Researcher: The target is an HTH arsR-type domain-containing protein from Pseudomonadota, possibly just one domain of it.

Target sequence: MTRIPKEKIISASEGLRAIAHEVRLSVLCNLLNGPMCVQELMEATGAAQSNLSQHLAKMRLMGVICNEKRGQQVYYRIANPAFSELVHALQNIYCPEMCKIAVKEG

Starting antibody Fv, numbered sequentially along each chain: VH: QVQLKESGPGLVQPSQTLSLTCTVSGFSPTEHLDNWVRQATGRGLEWMGGVSNSGFKDYNSALKSRLTITRDTSKSQVFLKMHSLQSEDTATYYCARLGFDEQGTPRGMHAWGQGTTVTVSS VL: DIQMTQSPASLSASLGETVTIECRASEDIENLLAWYQQKPGKSPQLLIYNADKLATGVPSRFSGSGSGTQYSLKINSLQSEDVASYFCQHIYQPPLTFGGGTKLELK

Predicted complex (target, then binder):
Amino acid sequence: MTRIPKEKIISASEGLRAIAHEVRLSVLCNLLNGPMCVQELMEATGAAQSNLSQHLAKMRLMGVICNEKRGQQVYYRIANPAFSELVHALQNIYCPEMCKIAVKEG
Amino acid sequence: QVQLKESGPGLVQPSQTLSLTCTVSGFSPTEHLDNWVRQATGRGLEWMGGVSNSGFKDYNSALKSRLTITRDTSKSQVFLKMHSLQSEDTATYYCARLGFDEQGTPRGMHAWGQGTTVTVSS
Amino acid sequence: DIQMTQSPASLSASLGETVTIECRASEDIENLLAWYQQKPGKSPQLLIYNADKLATGVPSRFSGSGSGTQYSLKINSLQSEDVASYFCQHIYQPPLTFGGGTKLELK
Repeated sequence: MTRIPKEKIISASEGLRAIAHEVRLSVLCNLLNGPMCVQELMEATGAAQSNLSQHLAKMRLMGVICNEKRGQQVYYRIANPAFSELVHALQNIYCPEMCKIAVKEG
Repeated sequence: QVQLKESGPGLVQPSQTLSLTCTVSGFSPTEHLDNWVRQATGRGLEWMGGVSNSGFKDYNSALKSRLTITRDTSKSQVFLKMHSLQSEDTATYYCARLGFDEQGTPRGMHAWGQGTTVTVSS
Repeated sequence: DIQMTQSPASLSASLGETVTIECRASEDIENLLAWYQQKPGKSPQLLIYNADKLATGVPSRFSGSGSGTQYSLKINSLQSEDVASYFCQHIYQPPLTFGGGTKLELK
């Protein structure tokens, strides 16, 4: 096939919209380093719990992230490794420091 | 303002494949999940599966082995195909759209089709 | 899978009364709960989402509350047009399961 089907191009465009938000991109950047619970994501993104929960729900429903229970806590991870590669590409294009997790040393 | 309408055969035989179409109109593109939900007479609502506007799909595990949901964005249509029909698959089948509000909060299924009744008879 | 348990299964009430319908999730669903109204022969219609947010066009006599695993739908000043079946649903993650329903009748 020498031409990408139009349906695939449309699906990719809509998939980009699912992650195109400062909170959602910040979550994805942090998840590049492995699974994180809600408390860790709140601290890393600076988002309030209710706002973060809404964005996590959107990404879960759209298939960008998934969760797993570890005891009493819920951890999130990127559902498809291809999204990790996409986030890295955005980092390379716009800001190499975009996905750098700020580690505060005591 | 978004409108959904189901269409397909009303009567099918056991072991046959069900094919339903959900046609969507009155819409501009936004993030959403289009879902199939069925309701047998005198029973509750059963989520069957859904497909997002980006093509992500998920299914009810009880139905997954015989259920396929697809979309044709150019025709604004979502399809349900379910193999190996049995009498317990007799139900009204709805398509329903789950969208998000302006803050990104999932709205639940805020638009429903009128439903189509499928009878599986011997 | 997250199971949704709804109670009561049926309810009779008089015009003007306040009624409450309960919905319990088997796991924390983080307020990602919707309520639907379904009149006989009709499709469900969204009433409440995110536990307490009123859908567009829904009368303010409907309200939702709850958190974690326990949620409620309240109908203040019951009207005759409120005779219907009511369903809760979580939208936390697939499968997006529904409660068993509550049939509300006028007495």

Modeller: Every structure and effect here comes from computational prediction, not measurement.

Researcher: Does VH T105F improve binding to the target?

Modeller: Yes, binding is predicted to improve. In CDR-H3, Thr105 hydrogen-bonds to target Gln54, whereas Phe105 lies against Asn51, Gln54 and His55. The ring's broader coverage probably helps, and VL Asn50 takes over hydrogen bonding to Gln54. T105F enters the parent sequence.

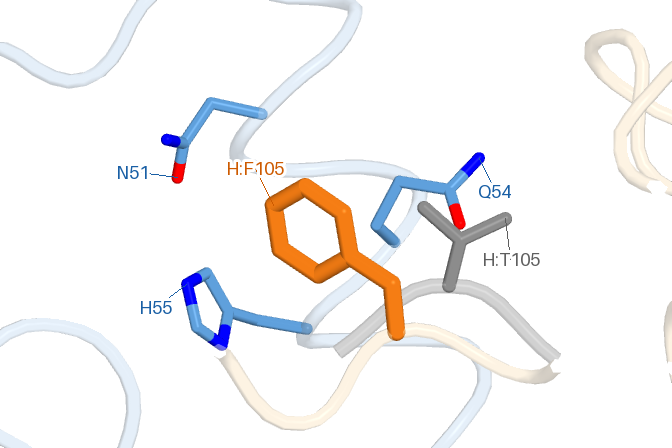
VH T105F beside target Asn51, Gln54 and His55, with the old side chain gray, the new one orange and target residues blue. Each close-up shows one of several predicted models, with close polar atoms joined by dashes; a bond that most other predictions lack is treated as absent in the text.

Researcher: Which way does binding move with VH L33I?

Modeller: Upward, in the prediction. Leu33 in CDR-H1 only grazes target Leu61, while Ile33 rests against both Leu61 and Met62. Branching nearer the backbone seems to fit this hydrophobic patch better. We keep it.

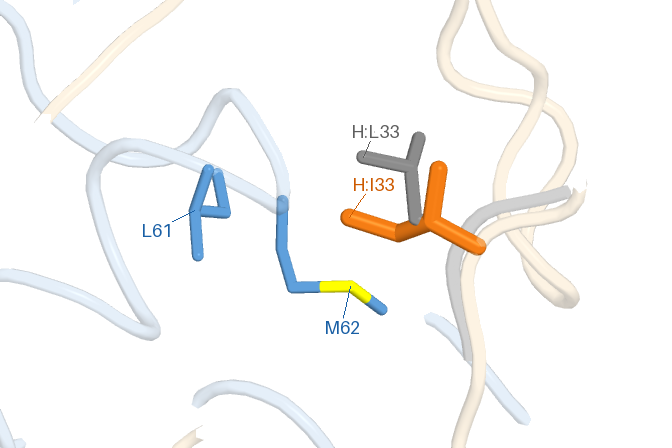
VH L33I with target Leu61 and Met62.

Researcher: Is binding preserved, improved or reduced following VH N53S?

Modeller: Predicted binding is preserved. Serine keeps this CDR-H2 position's hydrogen bond and packing with target Glu14, so a smaller donor apparently suffices. The parent sequence retains Asn53.

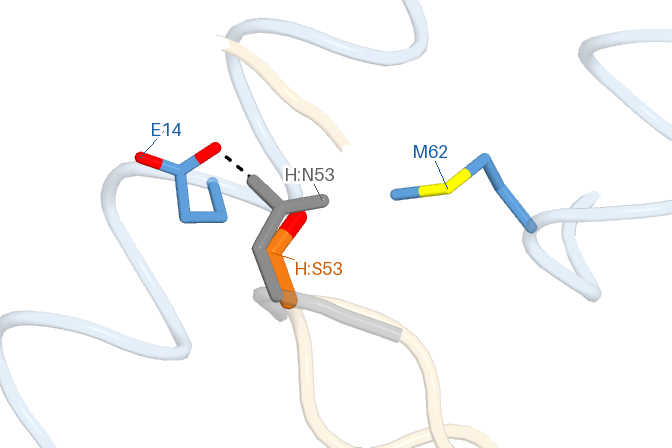
VH N53S with target Glu14 and Met62.

Researcher: What happens if I introduce VH G104L?

Modeller: Binding is expected to decrease. Gly104 in CDR-H3 makes little contact. Leucine reaches target Lys58, but neighbouring VH Gln103 loses its backbone hydrogen bond to target Arg24. A greasy side chain may sit poorly among these basic residues, so glycine stays.

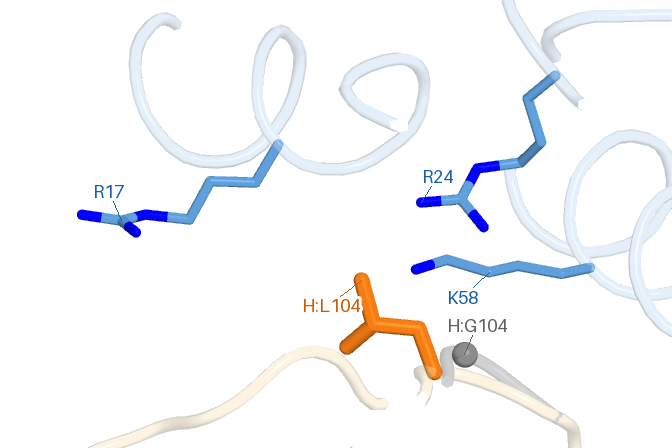
VH G104L with target Arg17, Arg24 and Lys58.

Researcher: Does VH F56Y/Q103D improve binding?

Modeller: No, it's predicted to be roughly neutral. Tyr56 in CDR-H2 covers target Leu61, Met62 and Gly63 just as phenylalanine does. Asp103 loses the backbone bond to target Arg24 and forms no salt bridge in return. Neither mutation is kept.

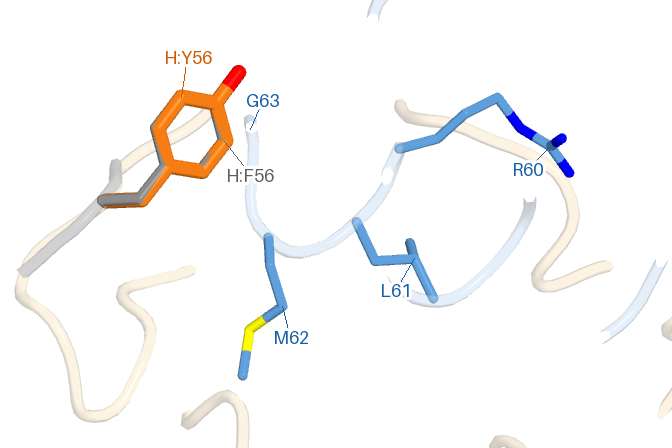
VH F56Y with target Arg60, Leu61, Met62 and Gly63.

Researcher: Which direction does the VL Y92L variant take?

Modeller: Downward: modelled binding deteriorates. Tyr92 in CDR-L3 leans on target Arg60 and hydrogen-bonds to target Tyr76. Leucine keeps only the backbone bond to Arg60, and VL Glu27 loses its salt bridge to target Lys69. A flat ring probably suits the arginine better. Tyrosine stays.

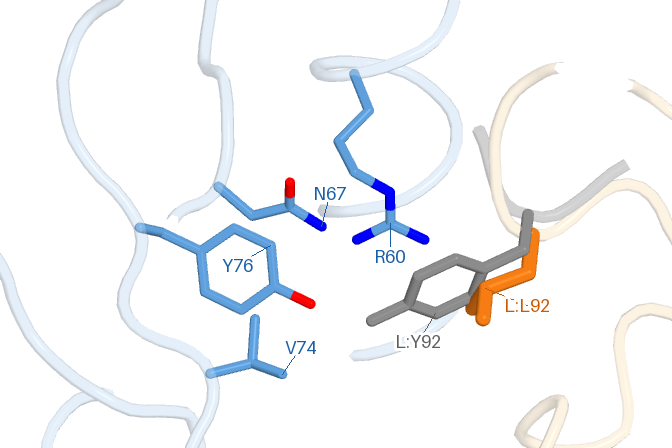
VL Y92L with target Arg60, Asn67, Val74 and Tyr76.

Researcher: Is binding preserved, improved or reduced with VH S54T/F56W?

Modeller: Preserved, by prediction. In CDR-H2, Thr54 adds target Gly15 to serine's contact with Glu14, while Trp56 keeps target Met62 and Gly63 but leaves Leu61. Gains and losses may cancel, and the parent sequence is unchanged.

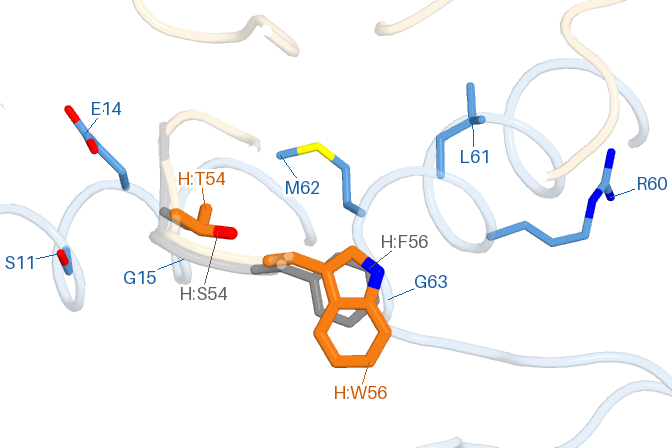
VH S54T/F56W with target Ser11, Glu14, Gly15 and Arg60 through Gly63.

Researcher: What happens with VL Y92F?

Modeller: Predicted binding stays put. Phenylalanine gives up the hydrogen bond to target Tyr76 but still lies against Arg60. Set beside leucine, this suggests the ring matters more than the hydroxyl. It isn't carried forward.

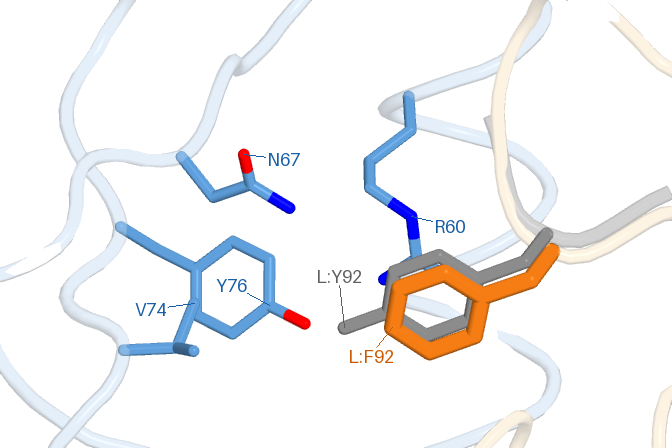
VL Y92F with target Arg60, Asn67, Val74 and Tyr76.

Researcher: Does VL E27W/Y92W/Q93D improve binding?

Modeller: Yes, in the prediction. In CDR-L1, Trp27 trades the salt bridge to target Lys69 for packing against Lys69 and Val74. Trp92 loses the bond to target Tyr76 but extends from Arg60 onto Asn67 and Val74. Asp93 keeps the hydrogen bond to Asn67 and now touches Arg60. Wider coverage of the target's strands may explain the gain, though no mutation can be credited alone. All three join the parent sequence.

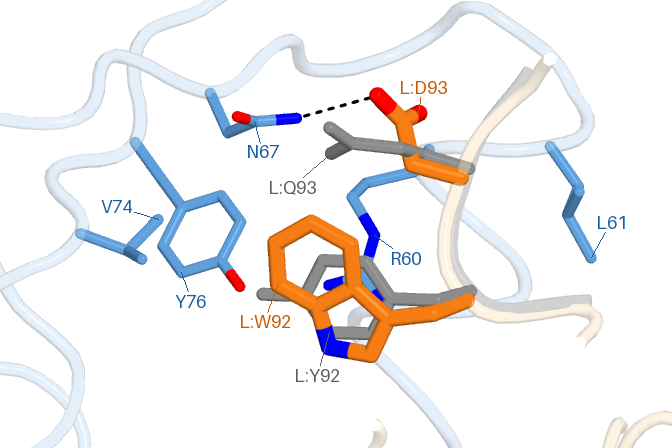
VL Y92W/Q93D with target Arg60, Leu61, Asn67, Val74 and Tyr76.

Researcher: Which way does VH F100L/P106I with VL I91V move binding?

Modeller: No directional change is predicted. In CDR-H3, Leu100 keeps target Met62 but loses Lys58 and Leu61. Ile106 swaps proline's contact with Leu61 for Ala57 and Lys58, and gains a backbone hydrogen bond to target Gln54. VL position 91 stays peripheral, while VH Phe105 loses some packing. The effects may offset each other, and none of these mutations is adopted.

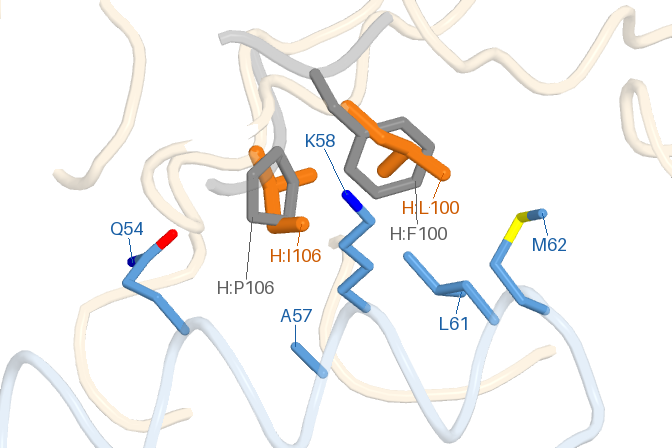
VH F100L/P106I with target Gln54, Ala57, Lys58, Leu61 and Met62.

Researcher: Is binding preserved, improved or reduced following VH E31T?

Modeller: It's computed to be preserved. Glu31 in CDR-H1 forms a salt bridge with target Lys58, touches Arg17 and hydrogen-bonds to the Ala18 backbone. Threonine simply rests against Lys58 and Met62, so the charge appears dispensable. Glu31 stays in the parent sequence.

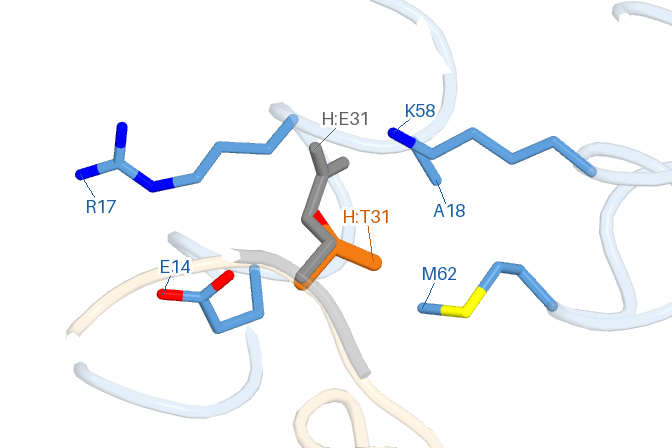
VH E31T with target Glu14, Arg17, Ala18, Lys58 and Met62.

Researcher: What happens if I introduce VH E31Q/P106I?

Modeller: Predicted binding increases. Gln31 replaces the salt bridge with hydrogen bonds to target Glu14 and Lys58 and to the backbone of Glu14 and Ala18. Its amide both donates and accepts, which plausibly suits these mixed charges. Ile106 keeps target Leu61, adds Ala57 and bonds to Gln54 through its backbone, which unlike proline's has an NH to offer. VH Pro29 and Gln103 also gain hydrogen bonds, to target Arg17 and His21 respectively. Both mutations are kept, and the credit belongs to the pair.

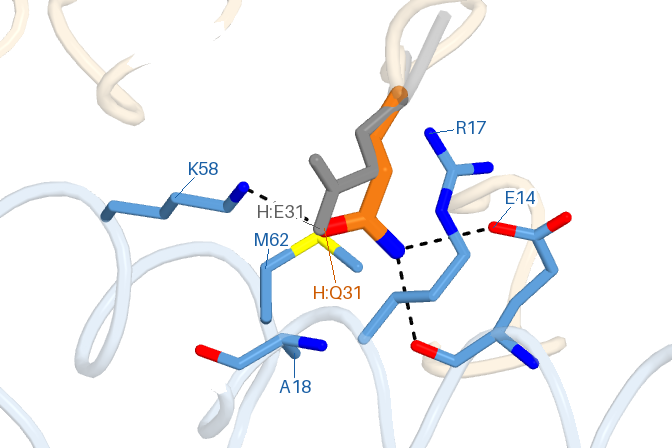
VH E31Q with target Glu14, Arg17, Ala18, Lys58 and Met62.

Researcher: Does VL I91V on its own improve binding?

Modeller: No, the prediction is roughly neutral. Either side chain at this CDR-L3 position only brushes target Leu61, and VL Leu96 loses its contact there at no evident cost. Ile91 remains.

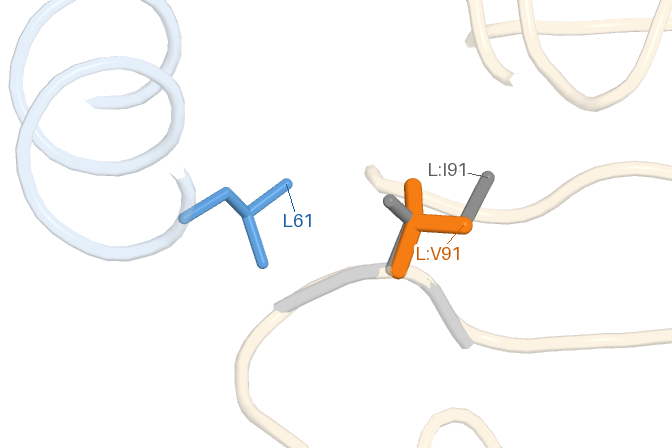
VL I91V with target Leu61.

Researcher: Which direction does the VH Q31Y variant take?

Modeller: Sharply downward, as modelled. Tyrosine lies against target Glu14 and Met62 without any of glutamine's hydrogen bonds. VH Pro29, Ser52 and Arg71 also lose contacts, with target Arg17, Met62 and Ser11 respectively. Since threonine was tolerated without those hydrogen bonds, the ring's bulk is a likely cause. We retain Gln31.

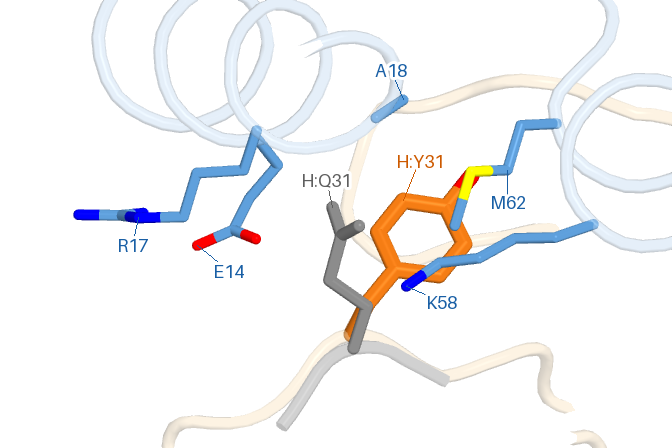
VH Q31Y with target Glu14, Arg17, Ala18, Lys58 and Met62.

Researcher: Is binding preserved, improved or reduced following VH G104D/I106T?

Modeller: Preserved, according to the prediction. Unlike glycine, Asp104 forms salt bridges with target Arg24 and Lys58. Thr106 adds a hydrogen bond to target Gln54 but gives up Ala57 and Leu61, and VH Gln103 loses its bonds to target His21 and Arg24. The new charge pairs may only repay those losses. The parent sequence stands.

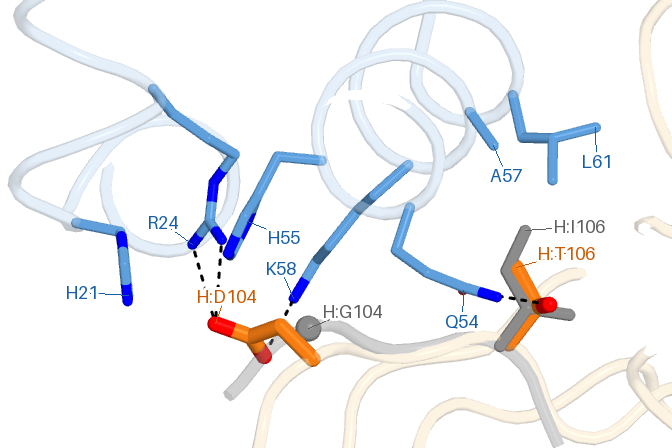
VH G104D/I106T with target His21, Arg24, Gln54, His55, Ala57, Lys58 and Leu61.

Researcher: What happens with VH Q31Y/I33V/N53A?

Modeller: Binding is expected to decrease. Tyr31 hydrogen-bonds to target Arg24 and the Arg17 backbone in place of glutamine's partners. The shorter Val33 scarcely reaches target Leu61, and Ala53 cannot hydrogen-bond to Glu14. The drop is smaller than with Q31Y alone, perhaps because the ring settles differently, but the contributions can't be separated. None is kept.

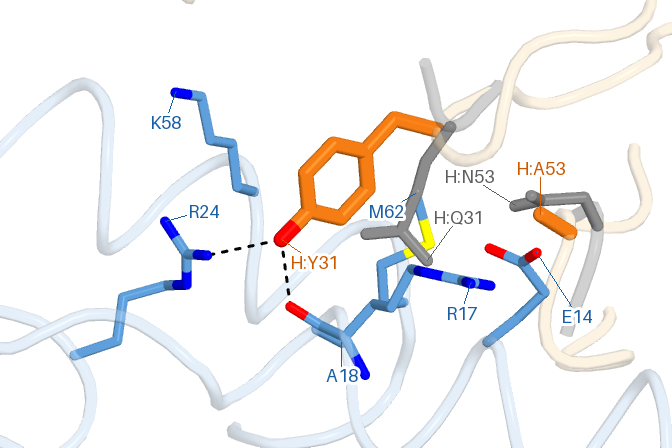
VH Q31Y/N53A with target Glu14, Arg17, Ala18, Arg24, Lys58 and Met62.

Researcher: Which design comes out best overall?

Modeller: The one carrying VH E31Q/L33I/T105F/P106I and VL E27W/Y92W/Q93D. It is predicted to bind far better than the starting design, and its interface is modelled with confidence.

Final sequence: VH: QVQLKESGPGLVQPSQTLSLTCTVSGFSPTQHIDNWVRQATGRGLEWMGGVSNSGFKDYNSALKSRLTITRDTSKSQVFLKMHSLQSEDTATYYCARLGFDEQGFIRGMHAWGQGTTVTVSS VL: DIQMTQSPASLSASLGETVTIECRASWDIENLLAWYQQKPGKSPQLLIYNADKLATGVPSRFSGSGSGTQYSLKINSLQSEDVASYFCQHIWDPPLTFGGGTKLELK

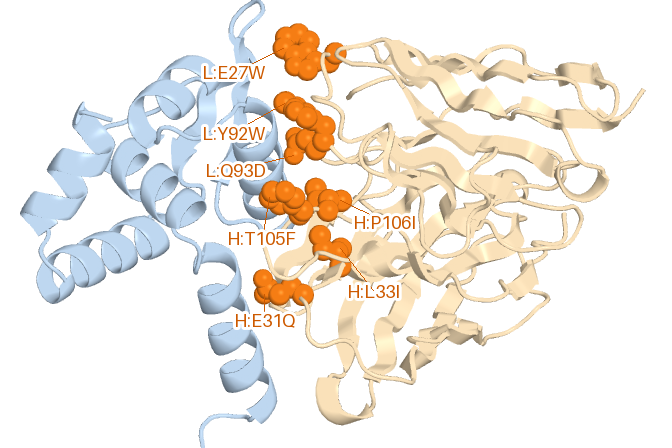
The whole final complex, with the target pale blue, the binder pale orange and side chains that differ from the start as orange spheres.

Researcher: So what does this target want from a binder?

Modeller: The predictions favor hydrophobic cover over target Ala57, Leu61 and Met62, supplied by VH Ile33, Phe56, Phe100 and Ile106 and VL Leu32. They favor an aromatic at VH 105 against target Asn51, Gln54 and His55, and another at VL 92 against Arg60. Tryptophans at VL 27 and 92 with Asp93 do well as a set, covering target Asn67, Lys69 and Val74.

Around target Glu14, Arg17 and Lys58, they favor slim polar side chains: glutamine at VH 31, paired with Ile106, and asparagine or serine at VH 53. They disfavor tyrosine at VH 31 and leucine at VH 104 or VL 92. Salt bridges are no guarantee of a predicted gain, since the variant adding them at VH 104 only breaks even, while two improved variants each give one up.